Substitutions in a nanobody against a DUF4242 domain-containing protein

The target is a DUF4242 domain-containing protein from a Chloroflexota bacterium.

Target sequence: MARFMCESYPIGIERNQLAATVDNAREIAAEMRAAGVLVNLLSSTFVPADDALFCVVEAPSDAEVISLGKRSGLQFAHVVEAFDVSTEAQTSRRE

Starting nanobody, numbered sequentially along the chain: EVQLVESGGGLVQAGGSLRLSCVASGITISNNWMAWYRQPPGNERDWVATISPEGITYADSVKGRFTVSRDNAKNTLYLQMNSLEPEDTATYYCWDVGDDIWGQGTLVTVSS

In silico complex, binder last:
Amino acid sequence: MARFMCESYPIGIERNQLAATVDNAREIAAEMRAAGVLVNLLSSTFVPADDALFCVVEAPSDAEVISLGKRSGLQFAHVVEAFDVSTEAQTSRRE
Amino acid sequence: EVQLVESGGGLVQAGGSLRLSCVASGITISNNWMAWYRQPPGNERDWVATISPEGITYADSVKGRFTVSRDNAKNTLYLQMNSLEPEDTATYYCWDVGDDIWGQGTLVTVSS
């Protein structure tokens, strides 16, 4: 499993509607897992100054991430593999 | 109508080889994101490999033994499986990522 940083620019969406959109994306990911697609939405963070939503998605490849974006309507403009950086060594508890 | 049909499964002895085919109709797969998944009997689906315009990635358990390729003229995705092990016993599915279409699957049984 790998982690992906996904950028979305939800211009014109109010914050409560953005929260609902992210909740729907989590439900879509759960439906995808039930259908056998290995994908998890781990986190979402909105940066108002940039009108940017950043999502961390876990999947075996970027294919599952692209499918989540398409199905959920989160229109990921940028999807890149990412790794957590920490002041302590990363361990198996992250698996 | 978009359809994926897997074939090439069967019974094979450990150490043997099989080539699976996934024939697509209603779409052209030449630049599509495609994946192979497998489902062992009584277990959840596992990821096997993904092919995209940027390249091909494999699960660690199959690296060096399995190879994905495609034939654009035949609109077909292949999974070449070498050095088969009993743990490779599963129903193998191809997945068209963009269209969200799965094939029906083809059963591979590897005997010891």

All structures here, and all gains, losses and ties in binding, are computational estimates rather than measurements.

1. Thr57 to Val, in CDR2, leaves the nanobody a much weaker predicted binder than the starting sequence. Thr57 only grazes target Ser61, and the valine design has no reliably modelled pose. Valine keeps the shape of threonine but replaces its hydroxyl with a methyl, so the position may prefer a polar group, although so faint a contact does not explain so large a loss. The starting sequence remains the template, the best design so far and the one on which the next is built.

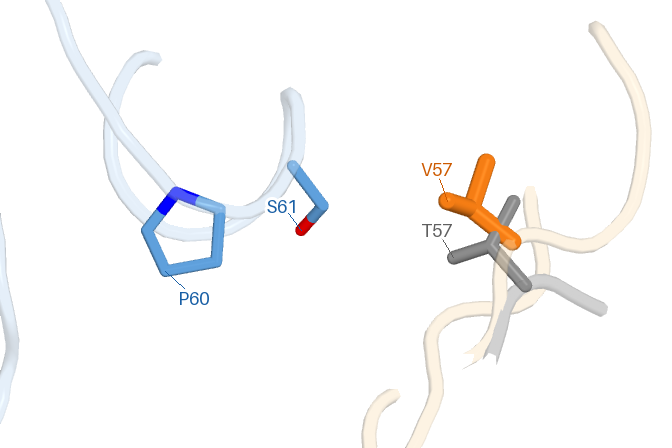
Thr57 to Val near target Pro60 and Ser61, with the old side chain in gray, the new one in orange and target residues in blue. Dashes in these pictures mark polar contacts in a single prediction; the discussion ignores those that don't recur across predictions.

2. With Thr50 to Val, also in CDR2, the binder is predicted to hold the target less tightly. Thr50 rests against Ser61, in a target loop, and hydrogen bonds to it. Valine could fill the same space but cannot make that bond, and the design finds no dependable placement on the target. The hydroxyl probably matters, and Thr50 stays.

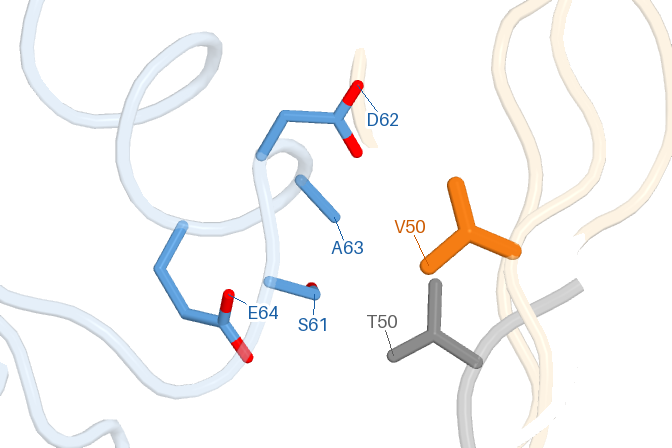
Thr50 to Val, with target Ser61, Asp62, Ala63 and Glu64.

3. The Thr50 to Pro design is assessed next, and its computed binding is weaker than the template's. Its bound arrangement is too uncertain to read. Like valine, proline has no hydroxyl to offer target Ser61, which suggests a shared cause, and its ring may also distort the local backbone. The template is unchanged.

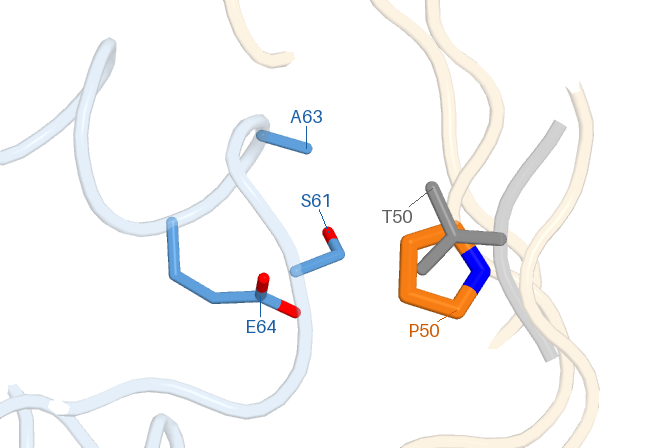
Thr50 to Pro, with target Ser61, Ala63 and Glu64.

4. Once Trp95 to Met is made in CDR3, the predicted interaction is severely undermined. Trp95 lies across target Val37, in a loop, and Glu64 and Ser67, in a helix. The methionine design gives no trustworthy pose. A thin, flexible chain presumably cannot span these two elements as the broad, rigid indole does, and Trp95 is kept.

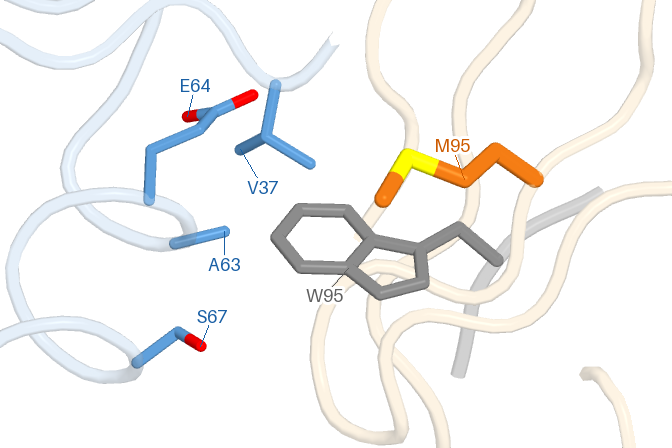
Trp95 to Met, with target Val37, Ala63, Glu64 and Ser67.

5. Thr57 to Asp in CDR2: a far better binder than the template, by prediction. Where threonine brushed target Ser61, aspartate sits near target Asp62, a pairing of negative charges that would ordinarily repel. Elsewhere, binder Thr50 gains contact with target Ala63, while framework Tyr37 loses its packing against target Leu38 and its hydrogen bond to that residue's backbone. These contacts do not explain the gain, though a preference for polarity at position 57 would fit both this result and the valine one. This design becomes the template.

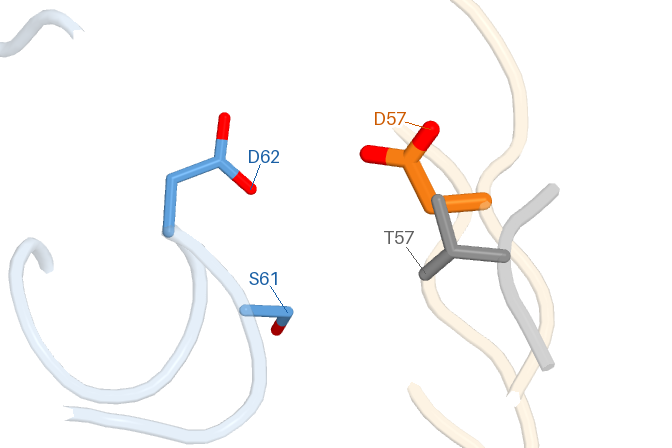
Thr57 to Asp, with target Ser61 and Asp62.

6. Under Gly98 to Asp, in CDR3, the interface is expected to become weaker. Gly98 has only marginal contact with target Lys70 in this template, and aspartate forms a salt bridge with it. An exposed ion pair often yields little, because both charges give up water to form it, and here it may not repay the loss of glycine's backbone freedom. Gly98 stays.

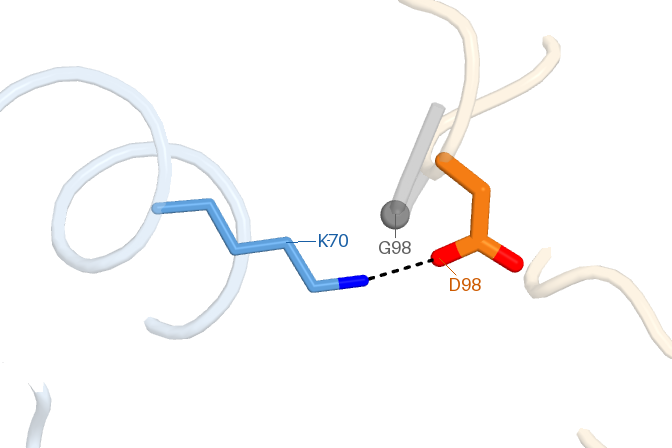
Gly98 to Asp, with target Lys70.

7. Trp33 to His in CDR1 and Gly55 to Arg in CDR2 together leave the nanobody a stronger predicted binder. Trp33 lay against Asp62, Ala63 and Ile66 of the target helix, whereas the smaller, polar histidine keeps the Ile66 contact and hydrogen bonds to Asp62. Arg55 just reaches target Glu81, on a strand, where glycine had no lasting contact, and binder Val97 now touches target Ile66. Both new side chains plausibly suit this acidic surface, but their contributions cannot be separated. Both enter the template.

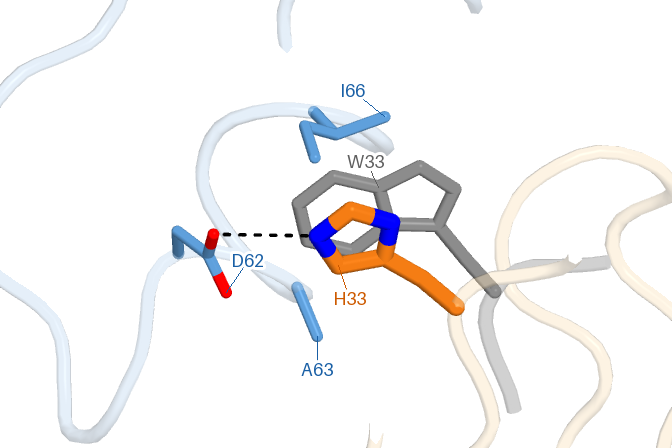
Trp33 to His, with target Asp62, Ala63 and Ile66.

8. With Gly98 to Asp, now made on the His33 and Arg55 template, the binder is predicted to hold the target about as tightly. The pose changes, and a hydrogen bond from the Gly98 backbone to target Lys70 gives way to one between Asp98 and target Ser67. This may be an even trade of polar contacts. Aspartate brings no gain in either background and is not carried forward.

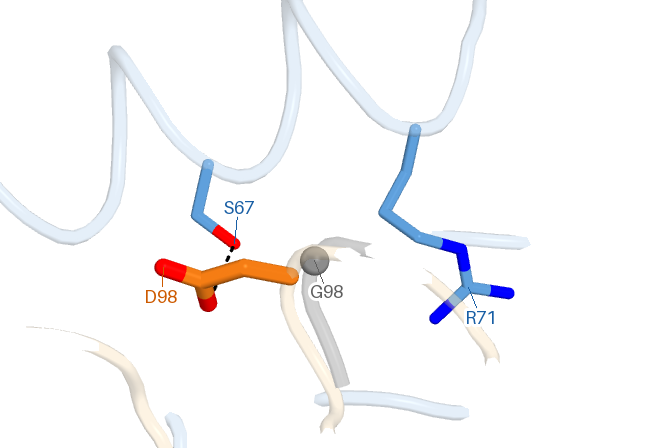
Gly98 to Asp, with the old binder laid onto the new pose and target Ser67 and Arg71 drawn.

9. For the Arg55 to Leu design, computed binding is weaker than the template's. The light contact of Arg55 with target Glu81 disappears, and leucine finds no steady partner. Binder Asp57 also no longer sits near target Asp62, yet relief from that like-charge pairing does not rescue the design. A long, positive side chain seems to suit the neighborhood of Glu81 better than a hydrophobic one, and Arg55 is retained.

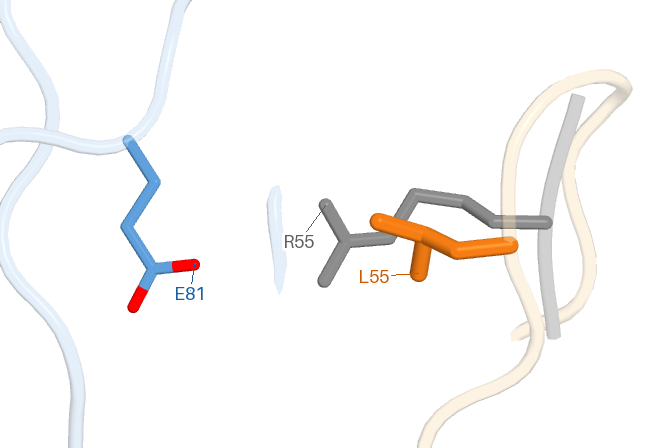
Arg55 to Leu, with target Glu81.

10. Once Gly98 to Trp and Asp100 to Lys are made in CDR3, the modelled interaction is greatly weakened. In the template, the Gly98 backbone hydrogen bonds to target Lys70, and Asp100 skims target Ser67 and Arg71. The new design cannot be placed with confidence. Tryptophan may crowd the loop, and lysine may be repelled by the basic target residues Lys70 and Arg71, but neither substitution can be blamed alone. Both are dropped.

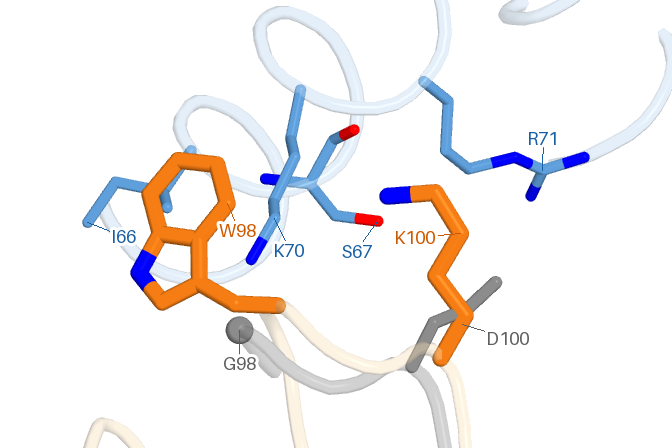
Gly98 to Trp and Asp100 to Lys, laid onto the earlier design's pose, with target Ile66, Ser67, Lys70 and Arg71.

11. Val97 to Ala in CDR3: predicted to be a better binder than the template. Valine touched target Ala63, Ile66 and Ser67, while alanine packs against Ala63 alone and hydrogen bonds to Ser67 through its backbone. Binder His33 gains packing with target Asp62 and Ala63, and binder Ser52 gains a hydrogen bond to Asp62, though framework Arg45 leaves target Gly36. The smaller side chain may let the target helix settle closer to CDR1 and CDR2. Ala97 joins the template.

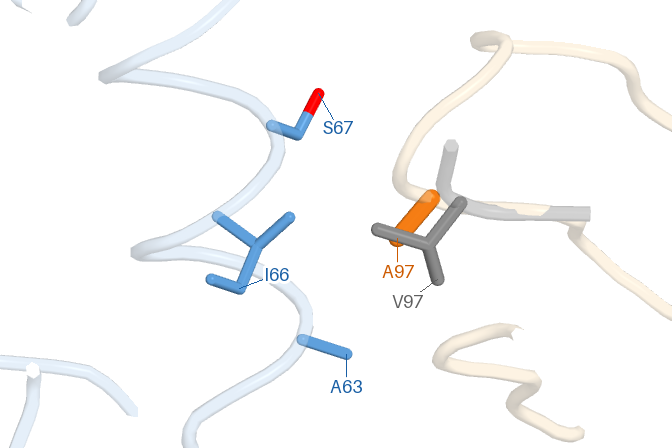
Val97 to Ala, with target Ala63, Ile66 and Ser67.

12. Under Ala97 to His, the interface is expected to weaken. Histidine keeps both of alanine's contacts and adds target Ile66. Binder Tyr37 regains target Leu38, and the Gly98 backbone bonds to target Lys70. However, target Asp62 loses its packing with binder His33 and its hydrogen bond with Ser52, and a salt bridge that the template makes from Arg55 to target Glu81 breaks. Bulk here seems to buy local contacts at the expense of CDR1 and CDR2, and Ala97 stays.

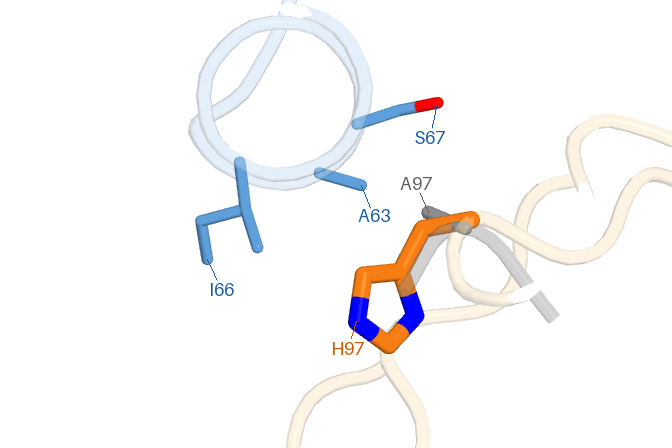
Ala97 to His, with target Ala63, Ile66 and Ser67.

13. Ser52 to Asp, in CDR2, leaves the nanobody about as good a predicted binder as the template. A hydrogen bond to target Asp62 is replaced by a like charge beside it. Binder His33 loses packing with Asp62, and Arg55 loses its salt bridge to target Glu81. In possible compensation, binder Tyr37 trades target Val37 for packing and a hydrogen bond at Leu38, and the Gly98 backbone bonds to target Lys70. The serine's bond thus looks dispensable, but with no gain the template stands.

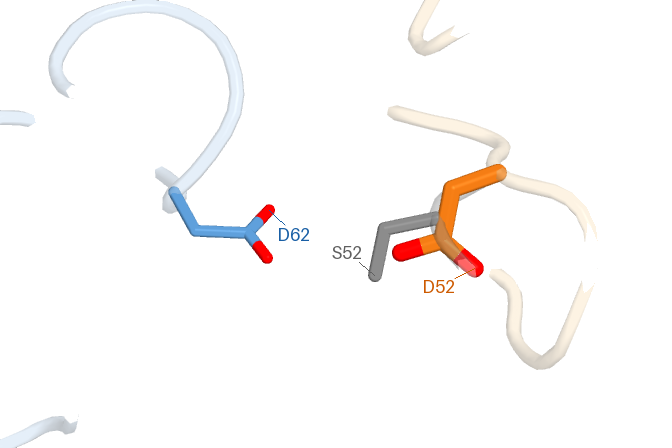
Ser52 to Asp, with target Asp62.

14. With Ala97 to Thr, the binder is predicted to hold the target far less tightly. Threonine still touches target Ala63 but lacks the backbone hydrogen bond to Ser67. Binder Ser52 loses its bond to target Asp62, and the only addition is packing between binder Tyr37 and target Glu64. Threonine branches close to the backbone, as valine does, and may likewise hold the helix away, with a possible extra cost for burying a hydroxyl. It is not kept.

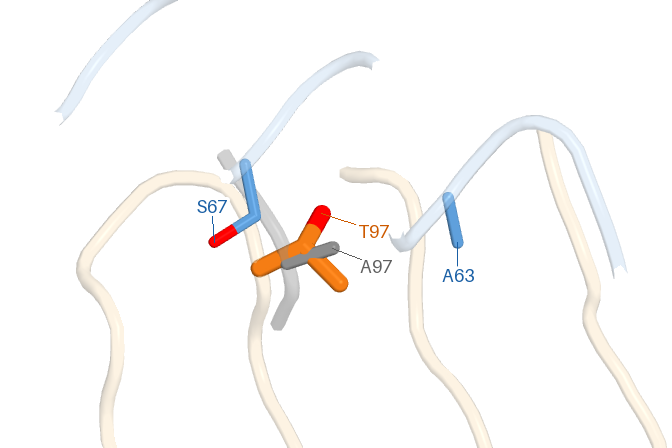
Ala97 to Thr, with target Ala63 and Ser67.

15. The design combining His33 to Arg and Thr50 to Ser is assessed here, and its computed binding is much weaker than the template's. Arg33 forms a salt bridge with target Asp62 and lies against Ala63 and Ile66, while Ser50 keeps the hydrogen bond to target Ser61 but loses the packing. Binder Ser52 and Asp57 disengage from target Asp62, binder Tyr37 shifts from target Val37 to Leu38, and the Gly98 backbone bonds to target Lys70. The long arginine may displace CDR2, or threonine's methyl may be missed, and this pair cannot distinguish the two. Neither is adopted.

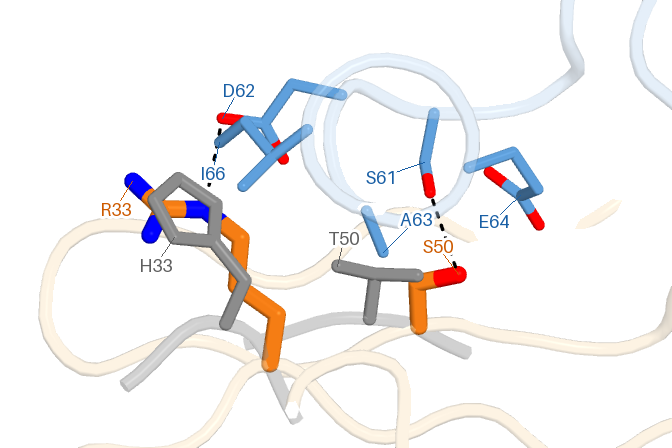
His33 to Arg and Thr50 to Ser, with target Ser61, Asp62, Ala63, Glu64 and Ile66.

16. Once Ala97 to Leu is made, the predicted interaction is sharply weakened. No reliable pose emerges to compare with alanine's close fit against target Ala63 and Ser67. Leucine is nonpolar, so its result points to limited room at this position, beyond any penalty for polarity. The template keeps Ala97.

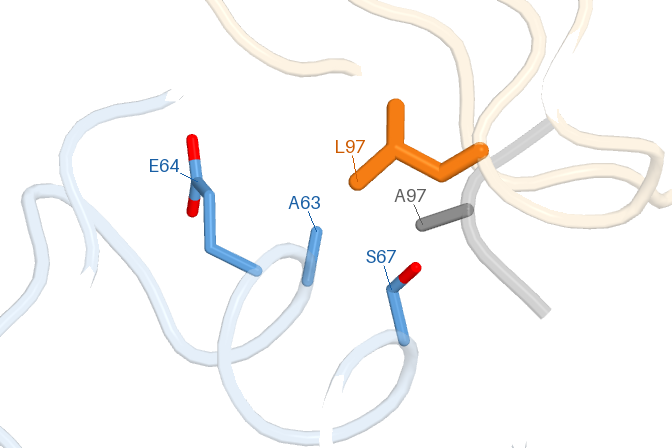
Ala97 to Leu, with target Ala63, Glu64 and Ser67.

17. Ala97 to Val with Gly98 to Ser: predicted to be a poorer binder than the template. Valine again touches target Ala63, Ile66 and Ser67 without the backbone bond to Ser67. Ser98 bonds through its backbone to target Lys70, which glycine only brushes in this template. Binder His33 loses packing with target Asp62 and Ala63, Ser52 loses its bond to Asp62, and binder Arg45 returns to target Gly36. This reverses the contact changes of design 11 and so implicates valine, although the serine is not tested alone. The template is unchanged.

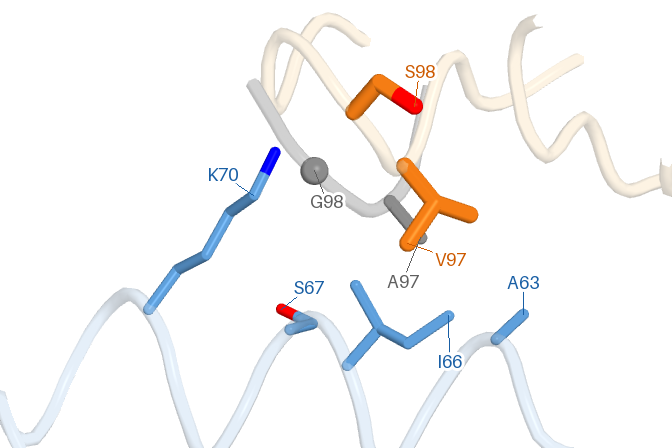
Ala97 to Val and Gly98 to Ser, with target Ala63, Ile66, Ser67 and Lys70.

18. Under Ser52 to Gln and Trp95 to Tyr, the interface is expected to become far weaker. In the template, Ser52 bonds to target Asp62, and Trp95 covers target Val37, Ala63, Glu64 and Ser67. The new design has no dependable pose. Loss of the indole is a reasonable suspect given design 4, but the longer glutamine could also contribute. Both substitutions are discarded.

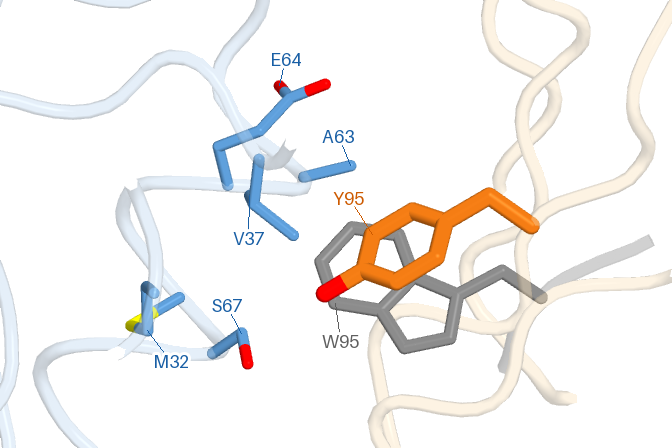
Trp95 to Tyr, with target Met32, Val37, Ala63, Glu64 and Ser67.

19. Ser52 to Pro leaves the nanobody a much weaker predicted binder. Proline cannot donate serine's hydrogen bond and scarcely reaches target Asp62. Binder Tyr37 loses target Val37 and Arg55 loses its salt bridge to target Glu81, while the Gly98 backbone gains a bond to target Lys70. Aspartate at position 52 incurs similar losses without penalty, so proline's constraint on the CDR2 backbone may be the greater cost. Ser52 stays.

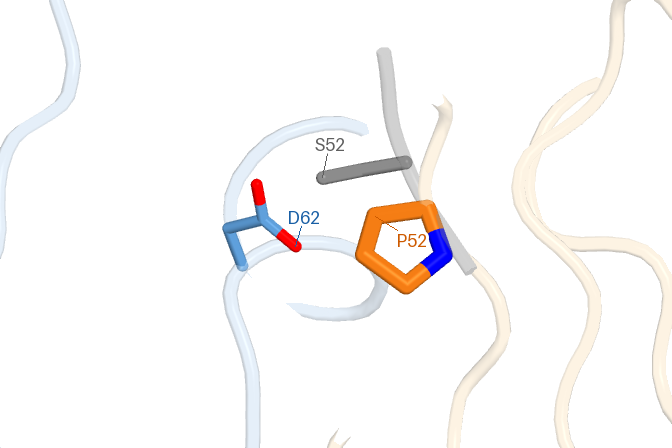
Ser52 to Pro, with target Asp62.

The best design overall is design 11, which carries Trp33 to His, Gly55 to Arg, Thr57 to Asp and Val97 to Ala. It is predicted to bind far better than the starting nanobody, and its interface is modelled with confidence.

Final sequence: EVQLVESGGGLVQAGGSLRLSCVASGITISNNHMAWYRQPPGNERDWVATISPERIDYADSVKGRFTVSRDNAKNTLYLQMNSLEPEDTATYYCWDAGDDIWGQGTLVTVSS

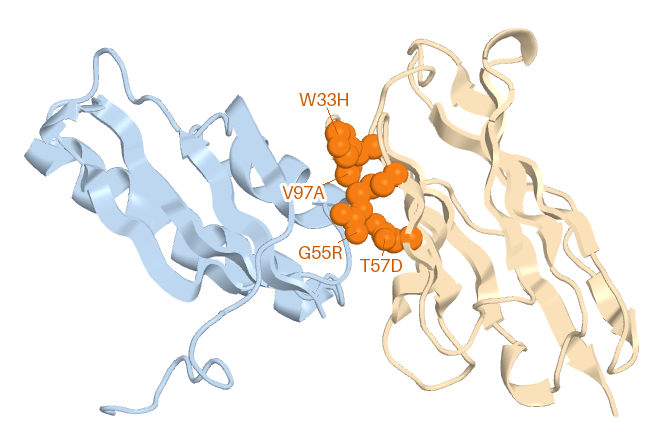
The whole final complex, with the target in pale blue, the binder in pale orange and the side chains that differ from the start as orange spheres.

The predictions favor a binder that fits closely against the target's helical residues from Asp62 to Arg71 and the neighboring loops. In CDR3, that means a broad tryptophan at 95, spanning target Val37 and the helix, and a small alanine at 97, whose backbone can reach target Ser67. Nothing tried improves on Gly98, and Asp100 pairs with target Arg71. The framework adds contacts that no substitution tests: binder Tyr37 and Trp102 meet target Val37, Tyr37 bonds to target Glu64, and Trp47 covers target Pro60 and Ser61.

In CDR1 and CDR2, the predictions favor polar side chains: His33 and Ser52 toward target Asp62, with aspartate tolerated at 52, Thr50 toward target Ser61, and Arg55 toward target Glu81. Aspartate at 57 gives a large predicted gain that its contacts leave unexplained.

They disfavor every larger residue tried at 97, methionine at 95, proline at 50 or 52, and hydrophobic replacements at 50, 55 or 57. An added salt bridge is no guarantee either, since designs that form one from position 33 or 98 are still predicted to bind less well than their templates.